# Side-chain swaps in a nanobody against an HPt domain-containing protein

The target is an HPt domain-containing protein from Sphingobacteriaceae, and the sequence used may cover just one domain of it. The site is a helical surface that combines aliphatic side chains with polar and charged ones.

Target sequence: MISTSLDSLNKKKHFNTDRMFRYLGQDIETAKEILNMVLIELEVSLKTFEDYIFTNNLNGIKSTAHKLIGTSSSVGLIELSNIARKFESEPEFDPILINIYFSKIKKEVNFVVQLINNFLRYPSFS

Starting nanobody sequence: QVQLVESGGGLVQAGGSLRLSCAVSGRTSSIYAVGWFRQAPGKEREFVAGIYWKVGYTYVADSAKGRFTISRDNAKNSVYLQMDSLKPEDTALYYCAASNYAVFFSTVSASEFDYWGQGTQVTVSS

Folding the sequences together gives this model.
Amino acid sequence: MISTSLDSLNKKKHFNTDRMFRYLGQDIETAKEILNMVLIELEVSLKTFEDYIFTNNLNGIKSTAHKLIGTSSSVGLIELSNIARKFESEPEFDPILINIYFSKIKKEVNFVVQLINNFLRYPSFS
Amino acid sequence: QVQLVESGGGLVQAGGSLRLSCAVSGRTSSIYAVGWFRQAPGKEREFVAGIYWKVGYTYVADSAKGRFTISRDNAKNSVYLQMDSLKPEDTALYYCAASNYAVFFSTVSASEFDYWGQGTQVTVSS
Repeated sequence: MISTSLDSLNKKKHFNTDRMFRYLGQDIETAKEILNMVLIELEVSLKTFEDYIFTNNLNGIKSTAHKLIGTSSSVGLIELSNIARKFESEPEFDPILINIYFSKIKKEVNFVVQLINNFLRYPSFS
Repeated sequence: QVQLVESGGGLVQAGGSLRLSCAVSGRTSSIYAVGWFRQAPGKEREFVAGIYWKVGYTYVADSAKGRFTISRDNAKNSVYLQMDSLKPEDTALYYCAASNYAVFFSTVSASEFDYWGQGTQVTVSS
């Protein structure tokens, strides 16, 4: 159980279930279905980023970041959405910057996956 | 409930091929992920490959990449592991497992799977 301390506030900026329920309504079963699909989309997105980075496909990278904004926003993944927005809007896509942004995306995805898994097993409002 | 039954194991010479089958029955509509794990004597259970049941996306662990393929037959509610270019190191008891949640295959552990088969032995001779 996370207290109402700094840890609790930090968790909400990464996975804000209050915001998710505003978008989806107060239906936990619907939220669970959507979150399961989000987990799949997050894993596919990481693989898609890797493939586009390997082939130097800048348009593919931007398109993938754009899709990730929508996926993350829809379920309250606020920090991930912010990172994806910055990645999509970067005017200079050089190899160093691309790898920095992808590293940030991977780190945030791995973190929110743990939070989502916990929610799927122990769902609650707020 | 969900039941899993593996078949197709056996003895094969190095360089050979085997196809493992996992018949999935029961409340199959609740399944998001199916995976193959293996365990050699004295070793930890190791993830080999997974498939998202509802969308068909597949993932193969690095140790098996390029040699193993996971697939499903929707009509038979079955998942297959095609194992090509077998090595003695592939010798293990192979388990089929399923989850009511979308697991993240790139970081998955056995503890995330709710249903397990009894296993089928694969022995690769040199």

Every structure and every effect on binding described here is computed, not measured. Residues are numbered sequentially along each chain, not by an antibody scheme. All swaps are in the binder, and each variant is built from and compared with the current lead, initially the starting nanobody.

## 1. Y101->D

Binder Y101, in CDR3, rests against target L120 and R121. Swapping it for aspartate is computed to be strongly unfavorable. No reliable pose emerges, which suggests that a negative charge near target R121 cannot replace the ring's packing.

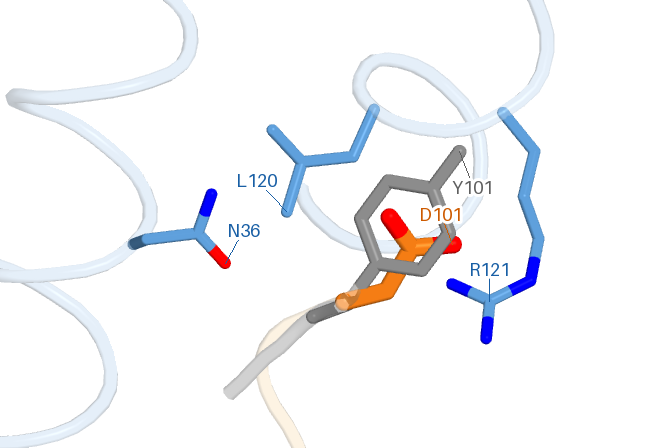
Y101->D overlaid on the earlier design's pose, with the old side chain in gray, the new one in orange and target N36, L120 and R121 in blue. The close-ups each come from a single predicted structure, whose polar contacts are dashed; only those that persist from model to model count as bonds in the text.

## 2. A102->I

In CDR3, A102 sits against target N36, L39 and I40 and makes a backbone hydrogen bond to N36. Isoleucine here is expected to reduce affinity sharply. The binder can no longer be placed with confidence, probably because the branched side chain needs more room than this close approach allows.

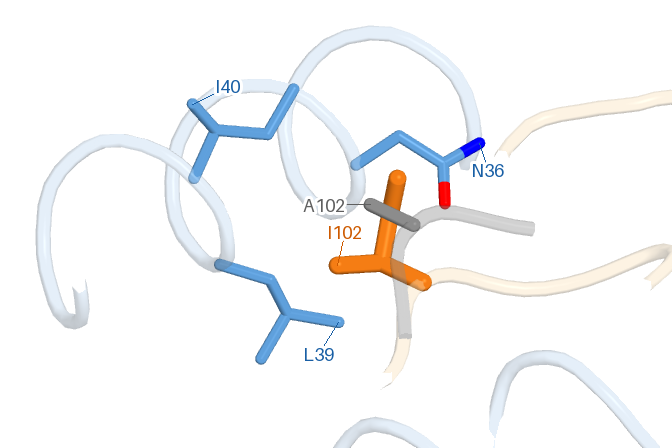
A102->I beside target N36, L39 and I40.

## 3. Y32->K/Y52->H

Y32 in CDR1 contacts target N36, while Y52 in CDR2 lies against target I40 and hydrogen-bonds to E43. The pair of swaps is computed to be favorable, and this variant becomes the current lead.

K32 keeps the contact with target N36 and adds a salt bridge to E33. H52 stays against target I40 but loses the hydrogen bond. Elsewhere, binder E112 gains a hydrogen bond to target N117 and a backbone hydrogen bond to R121, while binder F104 and F105 lose packing with target L46 and E43, respectively. The new charge pair may help, but neither swap is tested alone.

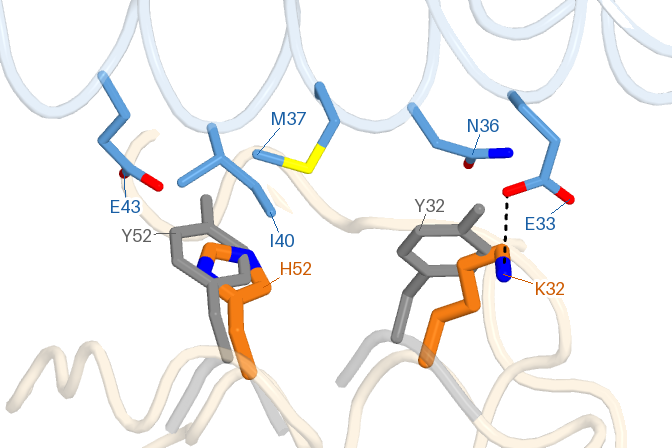
Y32->K/Y52->H with target E33, N36, M37, I40 and E43.

## 4. F104->T

The ring of CDR3 residue F104 lies among target L42, E43, V109 and V113. A large loss of affinity is expected with threonine. The pose becomes uncertain, likely because a short, partly polar side chain cannot cover this mostly hydrophobic patch.

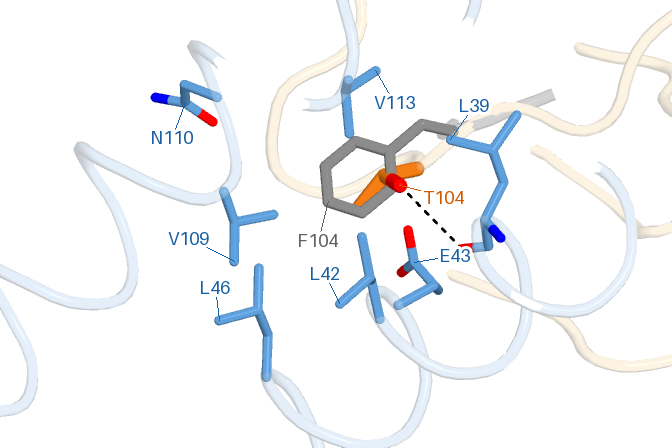
F104->T among target L39, L42, E43, L46, V109, N110 and V113.

## 5. A102->P/T107->S

Binder A102 fits against target N36, L39 and I40, with its backbone bonded to N36, whereas T107 in CDR3 only grazes target N110. Together the swaps are computed to be highly unfavorable. No dependable pose results. Proline restricts the backbone and lacks an amide hydrogen, making it the likelier cause, though the serine may contribute.

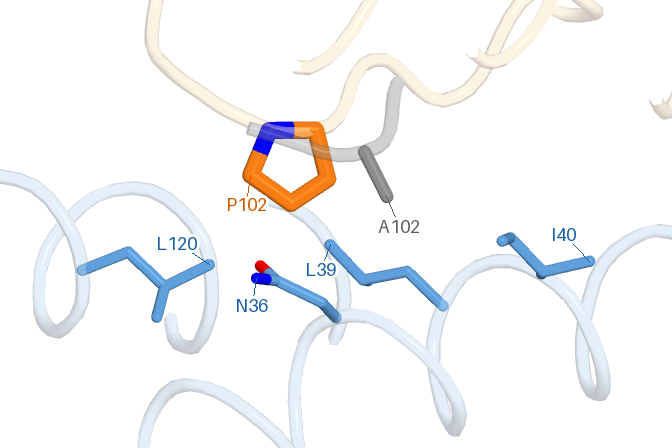
A102->P near target N36, L39, I40 and L120.

## 6. Y101->I

In the current lead, Y101 contacts target L120 and R121 and hydrogen-bonds to the L120 backbone. Isoleucine is expected to reduce affinity. It touches target N117, L120 and R121, and binder F104 regains target L46, but the hydrogen bond is gone. Nonpolar bulk seems to do part of tyrosine's job, consistent with a milder penalty than for aspartate.

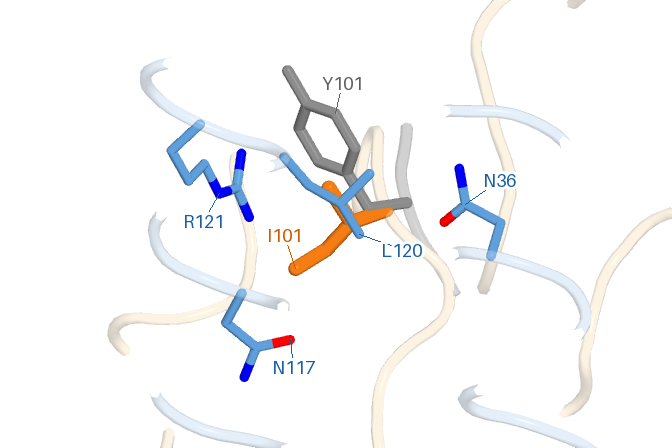
Y101->I with target N36, N117, L120 and R121.

## 7. V55->S/F104->A

V55 in CDR2 lightly brushes target M37 and I40, and binder F104 covers target L42, E43, V109 and V113. This variant is computed to be very unfavorable. It has no well-defined pose. Removing the ring is probably enough to explain this, although the effect of V55->S cannot be separated.

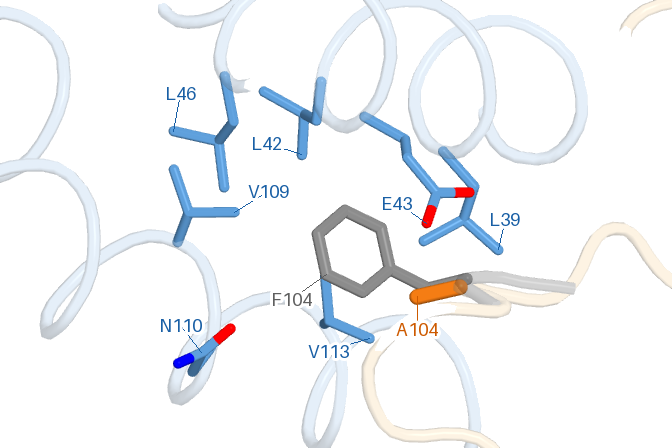
F104->A overlaid on the earlier design's pose, with target L39, L42, E43, L46, V109, N110 and V113.

## 8. Y59->D/F104->L

Y59 in CDR2 leans on target E43, which binder F104 also touches along with target L42, V109 and V113. The double swap is expected to reduce affinity greatly. The complex cannot be modelled reliably. Aspartate may repel target E43, and leucine may fit the patch less well than a flat ring.

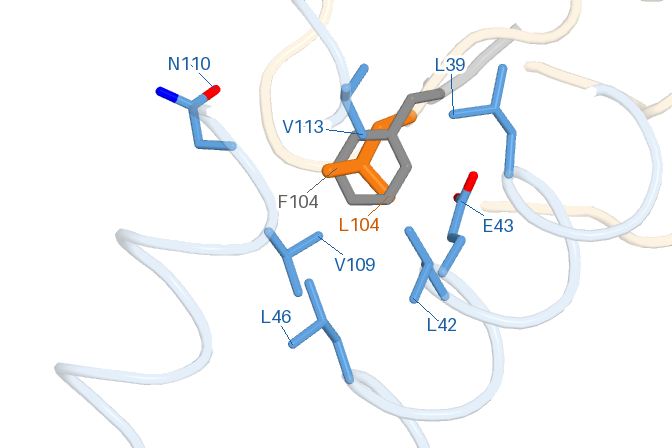
F104->L facing target L39, L42, E43, L46, V109, N110 and V113.

## 9. F105->M

F105 in CDR3 meets the target through a backbone hydrogen bond to E43. Methionine is computed to be strongly unfavorable. The bond persists, binder F104 gains target L46, and binder K32 loses its packing with target N36. These small shifts do not explain so large a penalty, and the ring may instead help shape the loop.

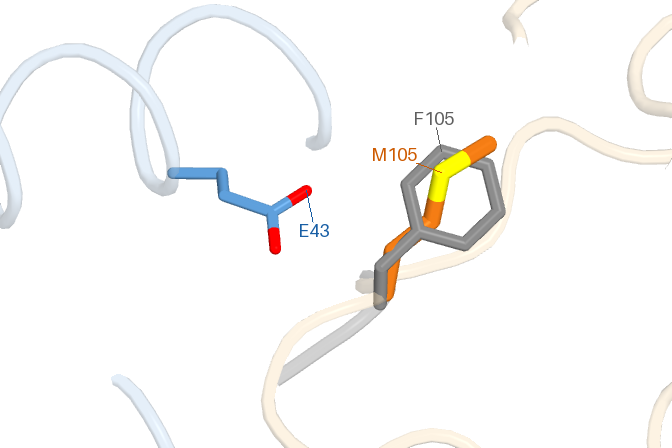
F105->M next to target E43.

## 10. A102->I

This swap recurs, now in a binder carrying K32 and H52, where A102 still contacts target N36, L39 and I40 and keeps its backbone bond. A steep drop in affinity is again expected. With no credible pose in either background, crowding remains the likely cause.

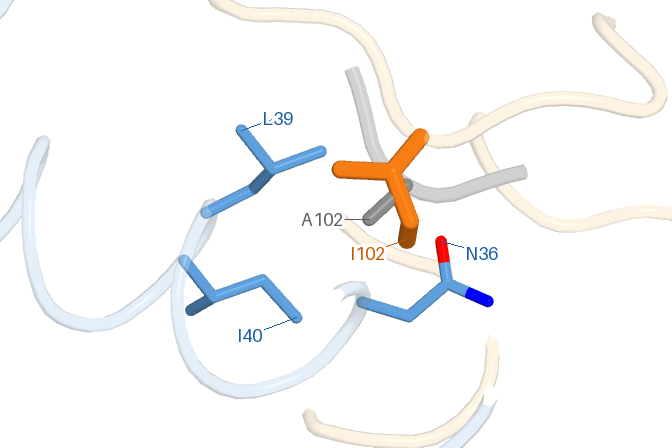
A102->I against target N36, L39 and I40.

## 11. K32->Y/S111->E

Binder K32 forms a salt bridge with target E33 and touches N36, while S111 in CDR3 has no stable target contact. The combination is computed to be unfavorable. The restored tyrosine keeps only the contact with target N36, and E111 makes no lasting contact. Binder E112 loses its hydrogen bond to target N117, while binder F104 gains target L46. Loss of the salt bridge is a plausible cause, but the added glutamate could also matter.

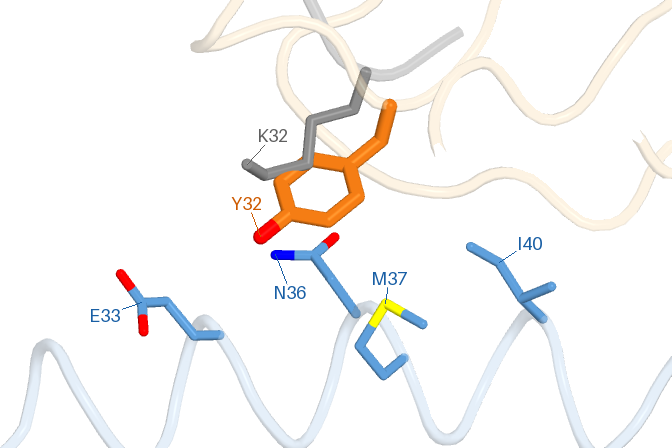
K32->Y with target E33, N36, M37 and I40.

## 12. F104->S

Serine replaces the binder ring that contacts target L42, E43, V109 and V113. The swap is expected to reduce affinity severely. As with threonine, the binder finds no convincing placement, presumably because a small hydroxyl side chain offers the patch little nonpolar surface.

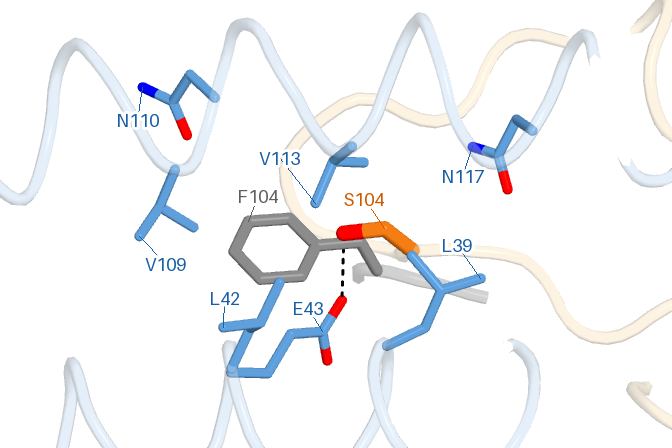
F104->S among target L39, L42, E43, V109, N110, V113 and N117.

## 13. K32->N/E112->Y

Binder K32 pairs with target E33 and contacts N36. E112 in CDR3 has a hydrogen bond to target N117 and a backbone hydrogen bond to R121. Swapping both is computed to be highly unfavorable.

N32 loses the salt bridge and scarcely reaches target N36. Y112 keeps the backbone bond but only rests against target N117, and binder F104 gains target L46. The lost polar interactions probably outweigh the added packing, though each swap's share is unknown.

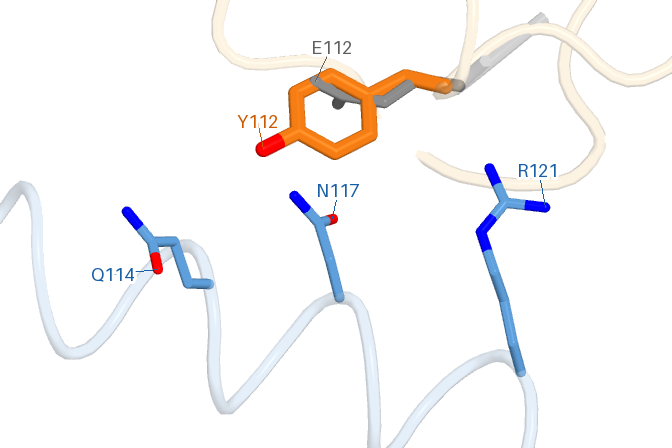
E112->Y beside target Q114, N117 and R121.

## 14. H52->N

Binder H52 lies against target I40. Asparagine is expected to enhance affinity, and this variant, which retains K32, becomes the current lead. N52 touches the same target residue, so the contacts do not explain the gain. A smaller, neutral polar group may simply fit more easily.

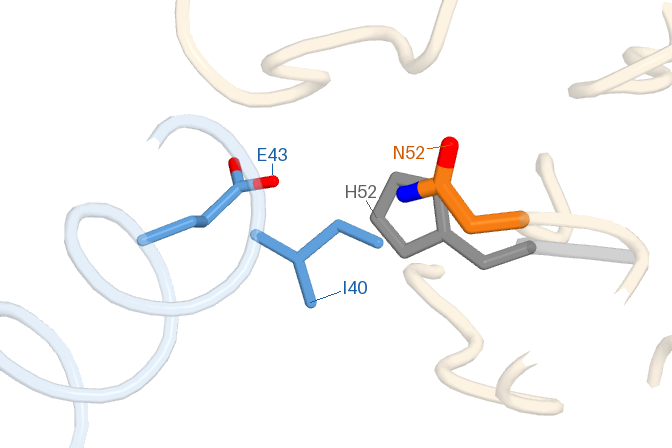
H52->N near target I40 and E43.

## 15. Y57->N

Y57 in CDR2 spreads across target I40, E43 and V44. The swap is computed to be about neutral, and the current lead keeps its tyrosine. N57 only skims target I40 and E43, which suggests that the ring's packing here adds little.

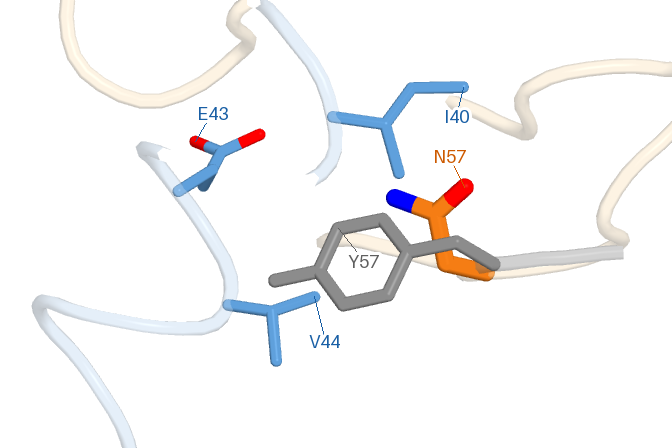
Y57->N with target I40, E43 and V44.

## 16. F104->L

In the current lead, F104 contacts target L42, E43, L46, V109 and V113. Leucine, now tested alone, is expected to reduce affinity greatly. No trustworthy pose remains, so hydrophobicity alone appears insufficient without the size or flat shape of the ring.

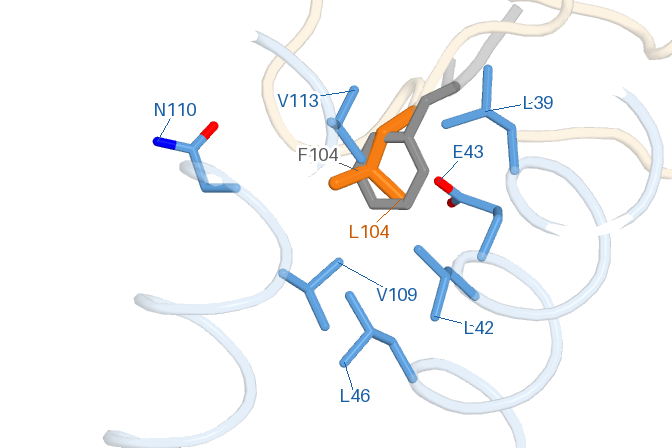
F104->L among target L39, L42, E43, L46, V109, N110 and V113.

## 17. F104->N

Asparagine replaces the same ring against target L42, E43, L46, V109 and V113. The change is computed to be strongly unfavorable. The pose is again unresolved, and a small polar amide is probably a poor partner for these leucines and valines.

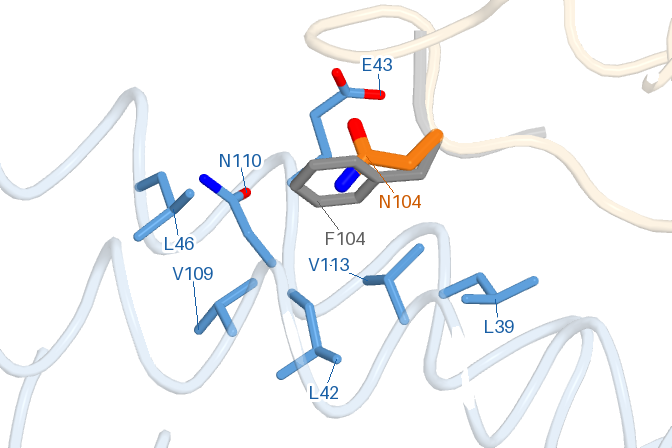
F104->N overlaid on the earlier design's pose, with target L39, L42, E43, L46, V109, N110 and V113.

## Final design and target preferences

The best design is variant 14, which differs from the start by Y32->K/Y52->N. It is computed to be far more favorable than the starting nanobody, and its interface is predicted with confidence.

Final sequence: QVQLVESGGGLVQAGGSLRLSCAVSGRTSSIKAVGWFRQAPGKEREFVAGINWKVGYTYVADSAKGRFTISRDNAKNSVYLQMDSLKPEDTALYYCAASNYAVFFSTVSASEFDYWGQGTQVTVSS

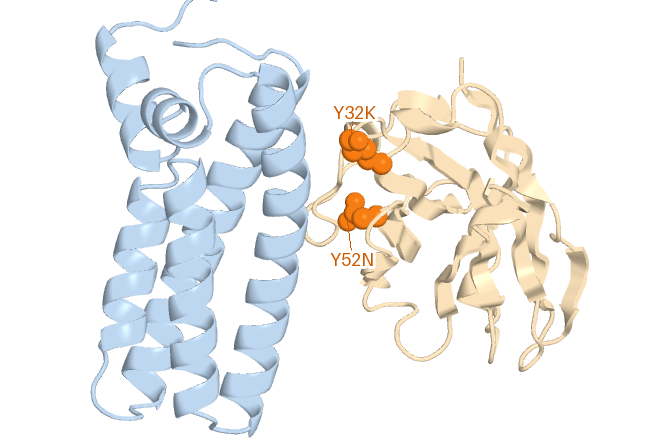
The whole final complex, with the target in pale blue, the binder in pale orange and the side chains that differ from the start as orange spheres.

The predictions favor an interface carried by CDR3. Binder F104 supplies an aromatic ring for the patch formed by target L42, L46, V109 and V113. Binder A102 provides a small side chain close to target N36, L39 and I40, and binder Y101 combines packing with a hydrogen bond to the backbone of target L120. Binder F105 and S106 hold target E43 through backbone hydrogen bonds, with phenylalanine much preferred to methionine at 105.

Around this core, the predictions favor asparagine over histidine at binder position 52, while position 57 accepts tyrosine or asparagine. They also lean toward K32 and E112, though these positions change only in paired swaps, and the final model shows neither the salt bridge to target E33 nor the hydrogen bond to target N117. The binder changes they argue against are smaller or polar residues at 104, bulk and probably proline at 102, and aspartate or isoleucine at 101.